Design review of a nanobody against a Spirochaetales NTPase

The target was an NTPase from Spirochaetales, possibly a single domain of it: MVAARDGGKTTRLKQLIEQAQHAGLKVSGVIALANPEKTWYRLKDLSSTESRLALSSQINLGTERIGRFSISSDVFAWANALIEQSMATTELIVFDEIGKLELQGGGLAPSFRKALDETSCNILASVRDEHVEAVLKCFAIDASHLSIVKVEKEE

The starting nanobody, numbered sequentially like the target: EVQLVESGGGVVQPGGSLRLSCAASGFTFRILFMYWYRQAAGIERELIASIDFLGNTNYVDSVKGRFTISRDNSENTMYLQMNSLRAEDTGLYYCAKGVSFDTDSGFLDVVNPGVWGQGTLVTVSS

Predicted structure:
Amino acid sequence: MVAARDGGKTTRLKQLIEQAQHAGLKVSGVIALANPEKTWYRLKDLSSTESRLALSSQINLGTERIGRFSISSDVFAWANALIEQSMATTELIVFDEIGKLELQGGGLAPSFRKALDETSCNILASVRDEHVEAVLKCFAIDASHLSIVKVEKEE
Amino acid sequence: EVQLVESGGGVVQPGGSLRLSCAASGFTFRILFMYWYRQAAGIERELIASIDFLGNTNYVDSVKGRFTISRDNSENTMYLQMNSLRAEDTGLYYCAKGVSFDTDSGFLDVVNPGVWGQGTLVTVSS
Repeated sequence: MVAARDGGKTTRLKQLIEQAQHAGLKVSGVIALANPEKTWYRLKDLSSTESRLALSSQINLGTERIGRFSISSDVFAWANALIEQSMATTELIVFDEIGKLELQGGGLAPSFRKALDETSCNILASVRDEHVEAVLKCFAIDASHLSIVKVEKEE
Repeated sequence: EVQLVESGGGVVQPGGSLRLSCAASGFTFRILFMYWYRQAAGIERELIASIDFLGNTNYVDSVKGRFTISRDNSENTMYLQMNSLRAEDTGLYYCAKGVSFDTDSGFLDVVNPGVWGQGTLVTVSS
């Protein structure tokens, strides 16, 4: 059985991105960075050095919330825009954490749907196991052709 | 306008071999998550083989050991080498590109609903 924790999944995604960039792939999209206490999350633009504070449990970022977090709609608008603008020039688009926000039509849902519908780019999305079925349904992805590739950790 | 073109199908006796090709055109980029599907009469398409951007391959049990997926990134072409063919392998073979989900349990590959090939027919008859 492959055991993955929140930190393990994020680390695996970062390693895959590094391998893709080392192979010379043009990579765009965002990853989520958090402090150890998980009191904030930043979205990091993979095509630049920029990141912006998207979620905070300690700072009011606007009127939208998910659980204990205040949400910055401006940061998600920025992230969606950079992803949508990159589709013509990128080979791999990364969506870190497609989940509850996206299932409600927020977060990265606009750019994720556009990528699924309109681009020939390769798409890599991180999704927690508990959200997989809902994400497939929400974004009209054909579940009849699923396969699961188990990730093996070193022995 | 993305195009996937399958070729290499034909009529073959049981135990024979075929090599299918999937040429991708209309992309400005390398195709990194690729799949082979087959469809027998009256049955939905089934995934039979996959290859990811690192070159990792996966096969359903019914073809494992007999079929080999490979890719030539310089020509944007994918192949399916089919050996020891059986009557049950008869069907229309499609290549497809997809989306990879990084999940807690591993990678989940799904069909990208916007891109299918036209298919190539394989008939295995005695």

All structures and binding effects described here were computed, and none was measured.

The first candidate changed Asp104 to Lys and Ser105 to Arg in the binder's CDR3. Both original residues hydrogen-bonded to target Asp129, and Asp104 also formed a salt bridge with target Lys9. Predicted affinity was higher, and the candidate became the incumbent, the design on which further replacements were made. Lys104 kept only a backbone hydrogen bond to Asp129, while Arg105 grazed target Asp129 and Lys150. Easing the repulsion between neighboring aspartates may have helped, but neither replacement was tested alone.

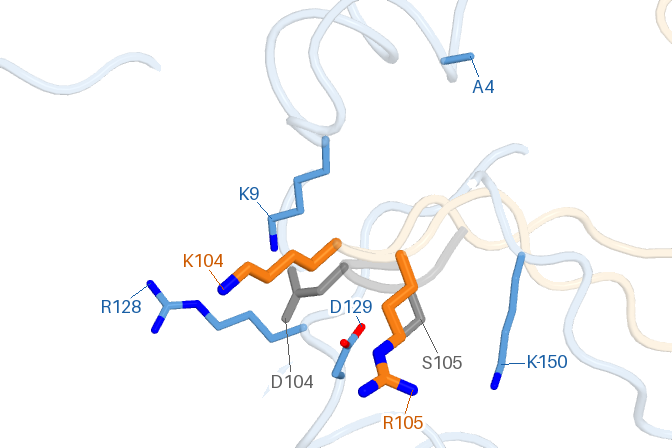
Asp104 to Lys and Ser105 to Arg near target Lys9, Asp129 and Lys150, with old side chains gray, new ones orange and target residues blue. Here and below, any dashes link polar atoms that lie close in one sampled model; the text counts only contacts that most of the models share.

In CDR2, the next replacement was Asn58 to Val, at a position in faint contact with target Val149. Computed binding went down, so Asn58 stayed. The valine did rest against Val149, but elsewhere binder Lys97 traded hydrogen bonds to the backbone of target Thr119 and Cys121 for bonding to Ser120. That rearrangement may have outweighed the local gain.

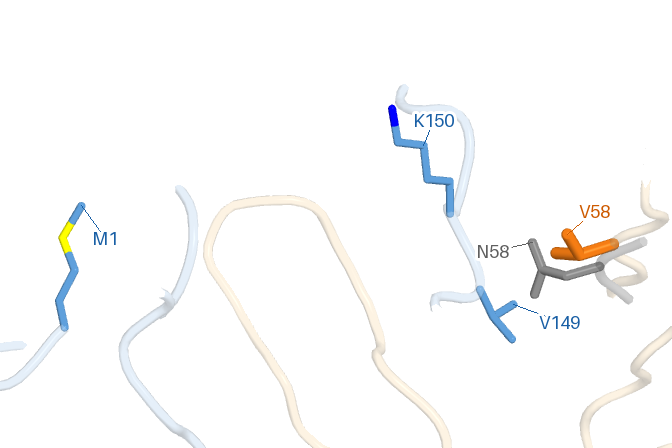
Asn58 to Val beside target Val149 and Lys150.

Leu32 to His altered a CDR1 residue that nestled against target Leu25, Leu92 and Asn122 and hydrogen-bonded to Asn122 through its backbone. This was a far poorer predicted binder and was dropped. No reliable model of the complex emerged, though a polar ring plausibly fitted badly between the target's leucines.

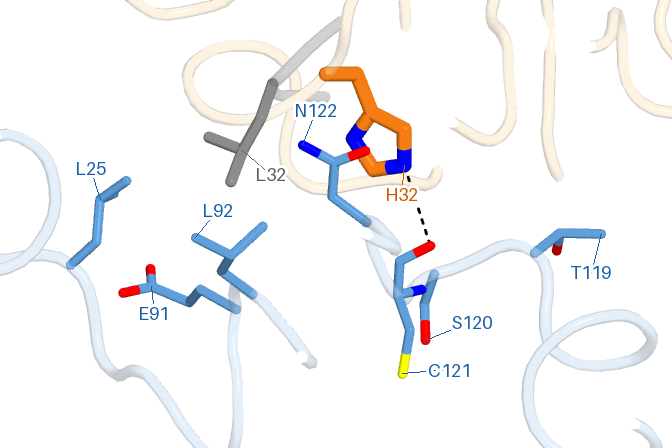
Leu32 to His among target Leu25, Leu92 and Asn122.

Another candidate paired Val110 to Met with Val111 to His in CDR3. Val110 lay against target Leu136, Ile141 and Leu146, whereas Val111 only brushed Ile141 and His145. The pair was predicted to diminish binding sharply, and the incumbent stood. The nanobody could not be placed with confidence. Methionine may have been too long for the hydrophobic patch, but the histidine could also have been responsible.

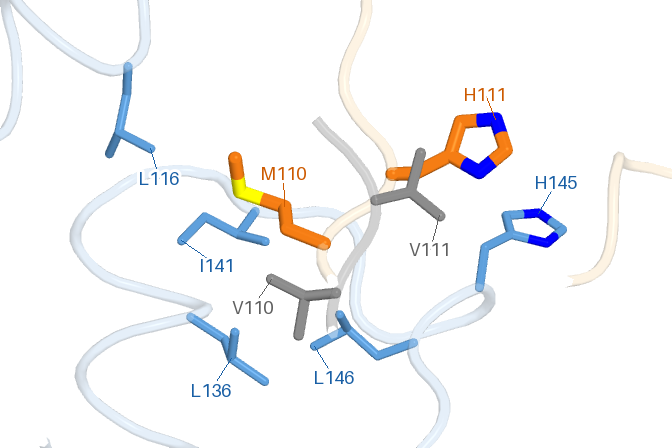
Val110 to Met and Val111 to His near target Leu136, Ile141, His145 and Leu146.

Arg30 to Trp in CDR1 came together with Gly106 to Asp in CDR3. Arg30 formed a salt bridge with target Glu91, touched Leu25 and bonded through its backbone to Asn122; Gly106 skimmed target Arg12 and Val149. Predicted affinity was much lower, and neither replacement was kept. The binding geometry was uncertain, leaving both the removal of arginine's charge and the loss of glycine's flexibility as possible causes.

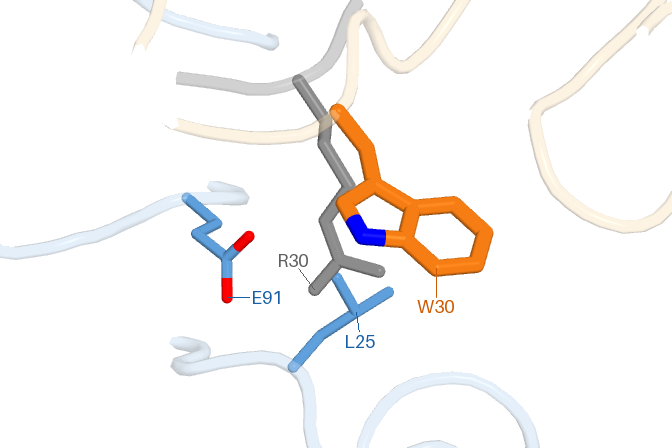
Arg30 to Trp near target Leu25 and Glu91, with the variant laid onto the incumbent's pose.

Phe29 to Lys replaced a CDR1 ring that lay across target Thr89, Thr90, Glu91 and Ser120. Computed binding went up, making this the incumbent. Lys29 still touched Thr90 and Ser120 and now hydrogen-bonded to the backbone of target Met87 and Thr90, while binder Thr28 gained a hydrogen bond to Ser120. Backbone carbonyls at this helix end probably suited a long side chain tipped with an amine better than an aromatic ring.

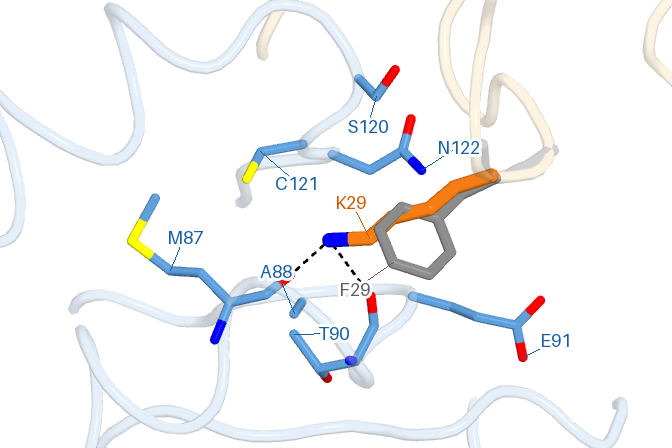
Phe29 to Lys near target Met87, Thr90, Glu91 and Ser120.

The following candidate combined Lys29 to Ser with Phe33 to Tyr, both in CDR1. Lys29 held the target backbone at Met87 and Thr90, and Phe33 leaned on target Leu92. The result was a much poorer predicted binder, which was set aside. Ser29 touched target Glu91 without the lysine's hydrogen bonds, and Tyr33 left Leu92 for marginal contact with target Leu16 and Asn122. Either loss could have mattered.

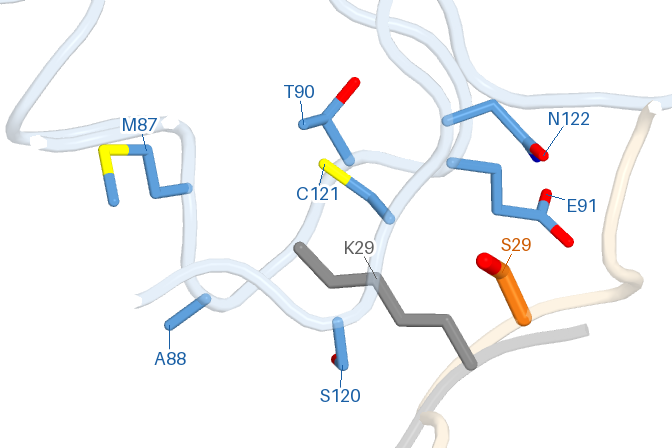
Lys29 to Ser, from the paired candidate, near target Met87, Thr90 and Glu91.

Lys29 to Ser was then made alone, again replacing the side chain bonded to target Met87 and Thr90. Predicted affinity was lower, and the incumbent remained. Serine again settled against target Glu91, apparently too short to reach the lysine's partners. The decline was milder than for the pair, suggesting that Tyr33 had added a cost of its own.

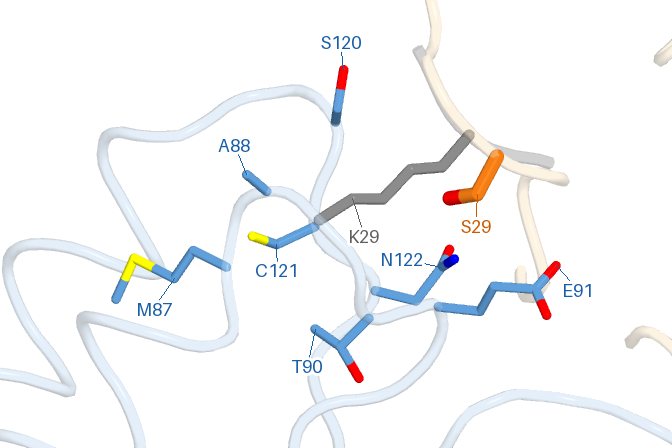
Lys29 to Ser alone, near target Met87, Thr90 and Glu91.

Lys29 to Thr put a branched hydroxyl side chain in place of the same lysine, which also rested on target Thr90 and Ser120. It was predicted to diminish binding and was not retained. Like serine, threonine contacted target Glu91 and missed the hydrogen bonds to the backbone. Polarity alone seemed insufficient here without lysine's reach or charge.

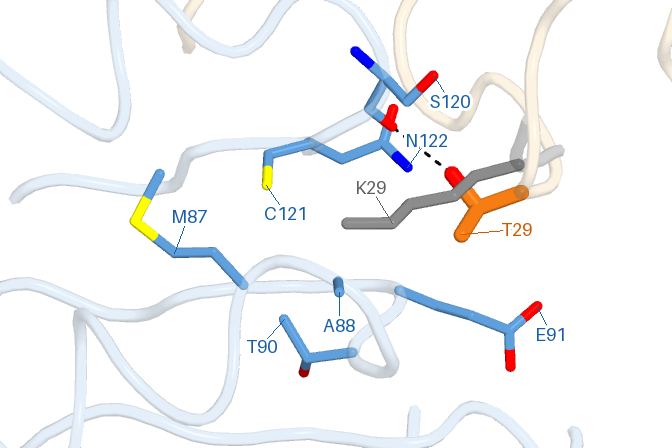
Lys29 to Thr near target Met87, Thr90 and Glu91.

In CDR3, Asn112 to Asp changed a residue that only just reached target Leu116. Computed binding went down steeply, so Asn112 was kept. No dependable pose was obtained, and so light an original contact did not explain the loss. A negative charge may have been unwelcome near Leu116 or the target's Asp142.

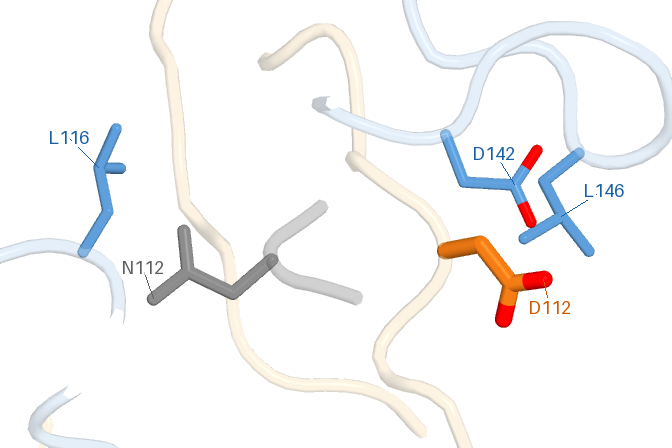
Asn112 to Asp near target Leu116, Asp142 and Leu146, with the variant laid onto the incumbent's pose.

Leu108 to Thr shortened a CDR3 side chain that sat against target Val132. Predicted affinity was essentially unchanged, and the incumbent kept its leucine. Thr108 had no lasting contact with the target, but binder Phe101 picked up Val132, which may have compensated.

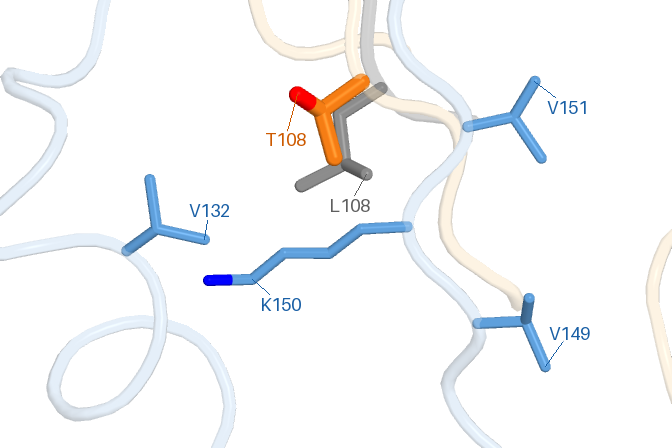
Leu108 to Thr near target Val132 and Val149.

Next came Asp109 to Pro, at a CDR3 position that lightly touched target Val149. The replacement was predicted to boost binding and was carried forward. Pro109 fitted against Val149, while binder Arg105 gained contact with target Ile148 and binder Phe107 with target Arg12. A nonpolar ring probably matched the valine better than a carboxylate did, and it may also have steadied the loop.

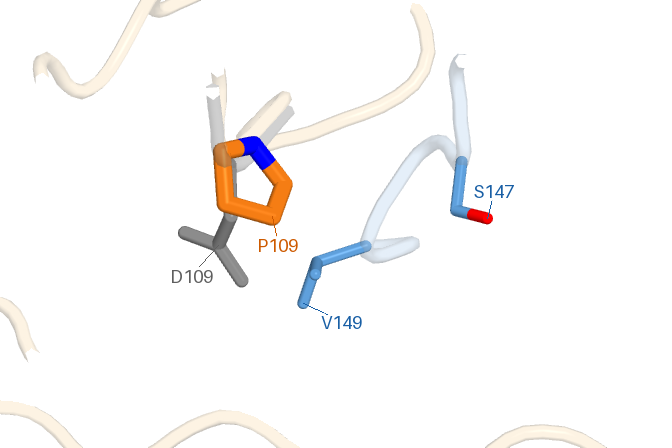
Asp109 to Pro beside target Ser147 and Val149.

Pro113 to Tyr altered a CDR3 residue with no persistent partner on the target. Computed binding stayed about level, leaving the incumbent in place. The tyrosine made only glancing contact with target Thr119, Ala140 and Ile141, presumably too little to matter.

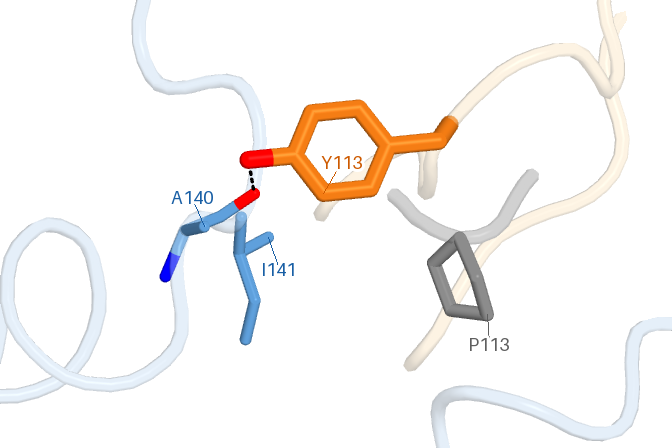
Pro113 to Tyr near target Ala140 and Ile141, with the incumbent laid onto the variant's pose.

A further CDR3 candidate combined Lys104 to Asp, restoring the starting residue, with Phe107 to Ile. Lys104 bonded through its backbone to target Asp129. Phe107 lay against target Arg12, Leu16 and Leu124 and paired with the backbone of Val149. This was a better predicted binder and became the incumbent. Ile107 preserved the backbone pairing and rested on target Val151. Asp104 regained its closer engagement with Asp129 despite their like charges, binder Arg105 lay against Asp129 in a salt bridge, and binder Lys29 added a hydrogen bond to the backbone of target Ala88. The arginine may have made an acid at 104 easier to accommodate, although the gain could not be assigned to either replacement.

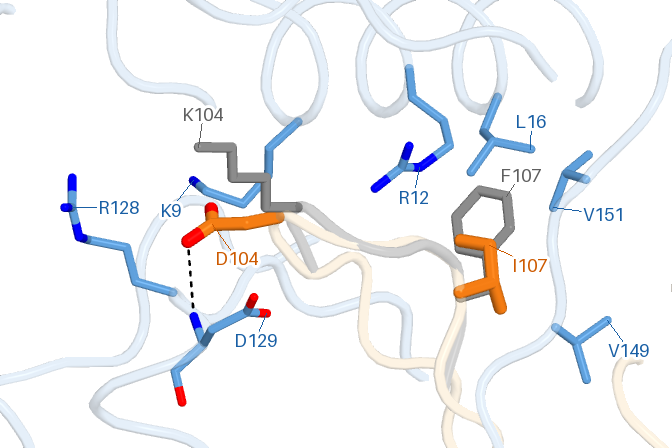
Lys104 to Asp and Phe107 to Ile near target Arg12, Asp129, Val149 and Val151.

Lys29 to Asn and Leu32 to Asn were made together in CDR1. Lys29 bonded to the backbone of target Met87, Ala88 and Thr90, and Leu32 sat among target Leu25, Leu92 and Asn122. Predicted affinity was far lower, and the incumbent held. Asn29 still bonded to Thr90 but lost Met87 and Ala88, while Asn32 kept Asn122 but lost the leucines. Shorter reach and lost hydrophobic contact were both plausible causes.

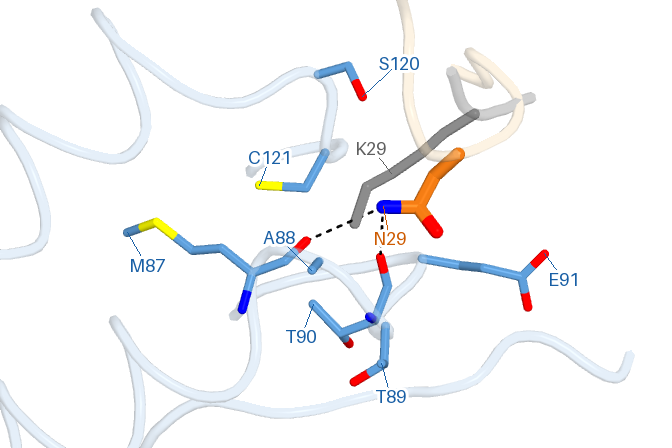
Lys29 to Asn near target Met87, Ala88, Thr90 and Glu91.

The best design overall carried Phe29 to Lys, Ser105 to Arg, Phe107 to Ile and Asp109 to Pro, with position 104 back at Asp. Its predicted affinity was far higher than that of the starting nanobody, and its interface was modelled with confidence.

The final sequence: EVQLVESGGGVVQPGGSLRLSCAASGFTKRILFMYWYRQAAGIERELIASIDFLGNTNYVDSVKGRFTISRDNSENTMYLQMNSLRAEDTGLYYCAKGVSFDTDRGILPVVNPGVWGQGTLVTVSS

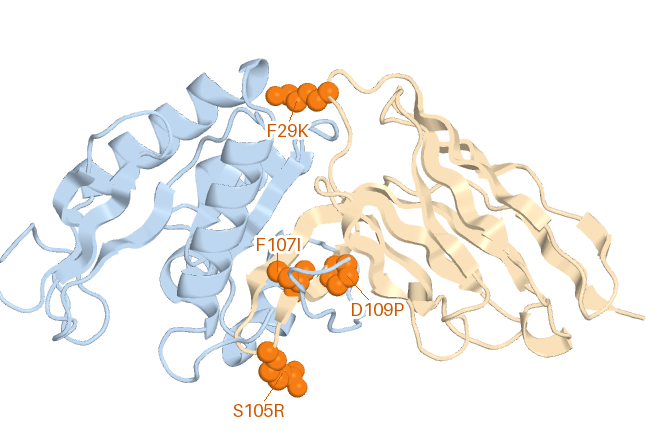
The final complex, with the target pale blue, the binder pale orange and side chains that differ from the start as orange spheres.

The predictions favored an interface carried by CDR3 and CDR1. Binder Ser100 and Asp102 paired with the target backbone along Ile123, Ala125 and Val127, Asp102 formed a salt bridge with target Arg12, and binder Phe101 covered a hydrophobic patch including target Val135, Leu136 and Ile141. These binder residues were never replaced, so their importance was inferred from contacts alone. Farther along CDR3, the predictions favored proline at 109 and, with support only from paired replacements, Asp104 and Arg105 beside target Asp129, isoleucine at 107 and valine at 110. In CDR1 they favored a long, positive hydrogen-bond donor at 29, an aliphatic side chain at 32, and probably arginine at 30 and phenylalanine at 33. They argued against short polar residues at 29, polar residues at 32, valine at 58 and aspartate at 112, while threonine at 108 and tyrosine at 113 made little computed difference.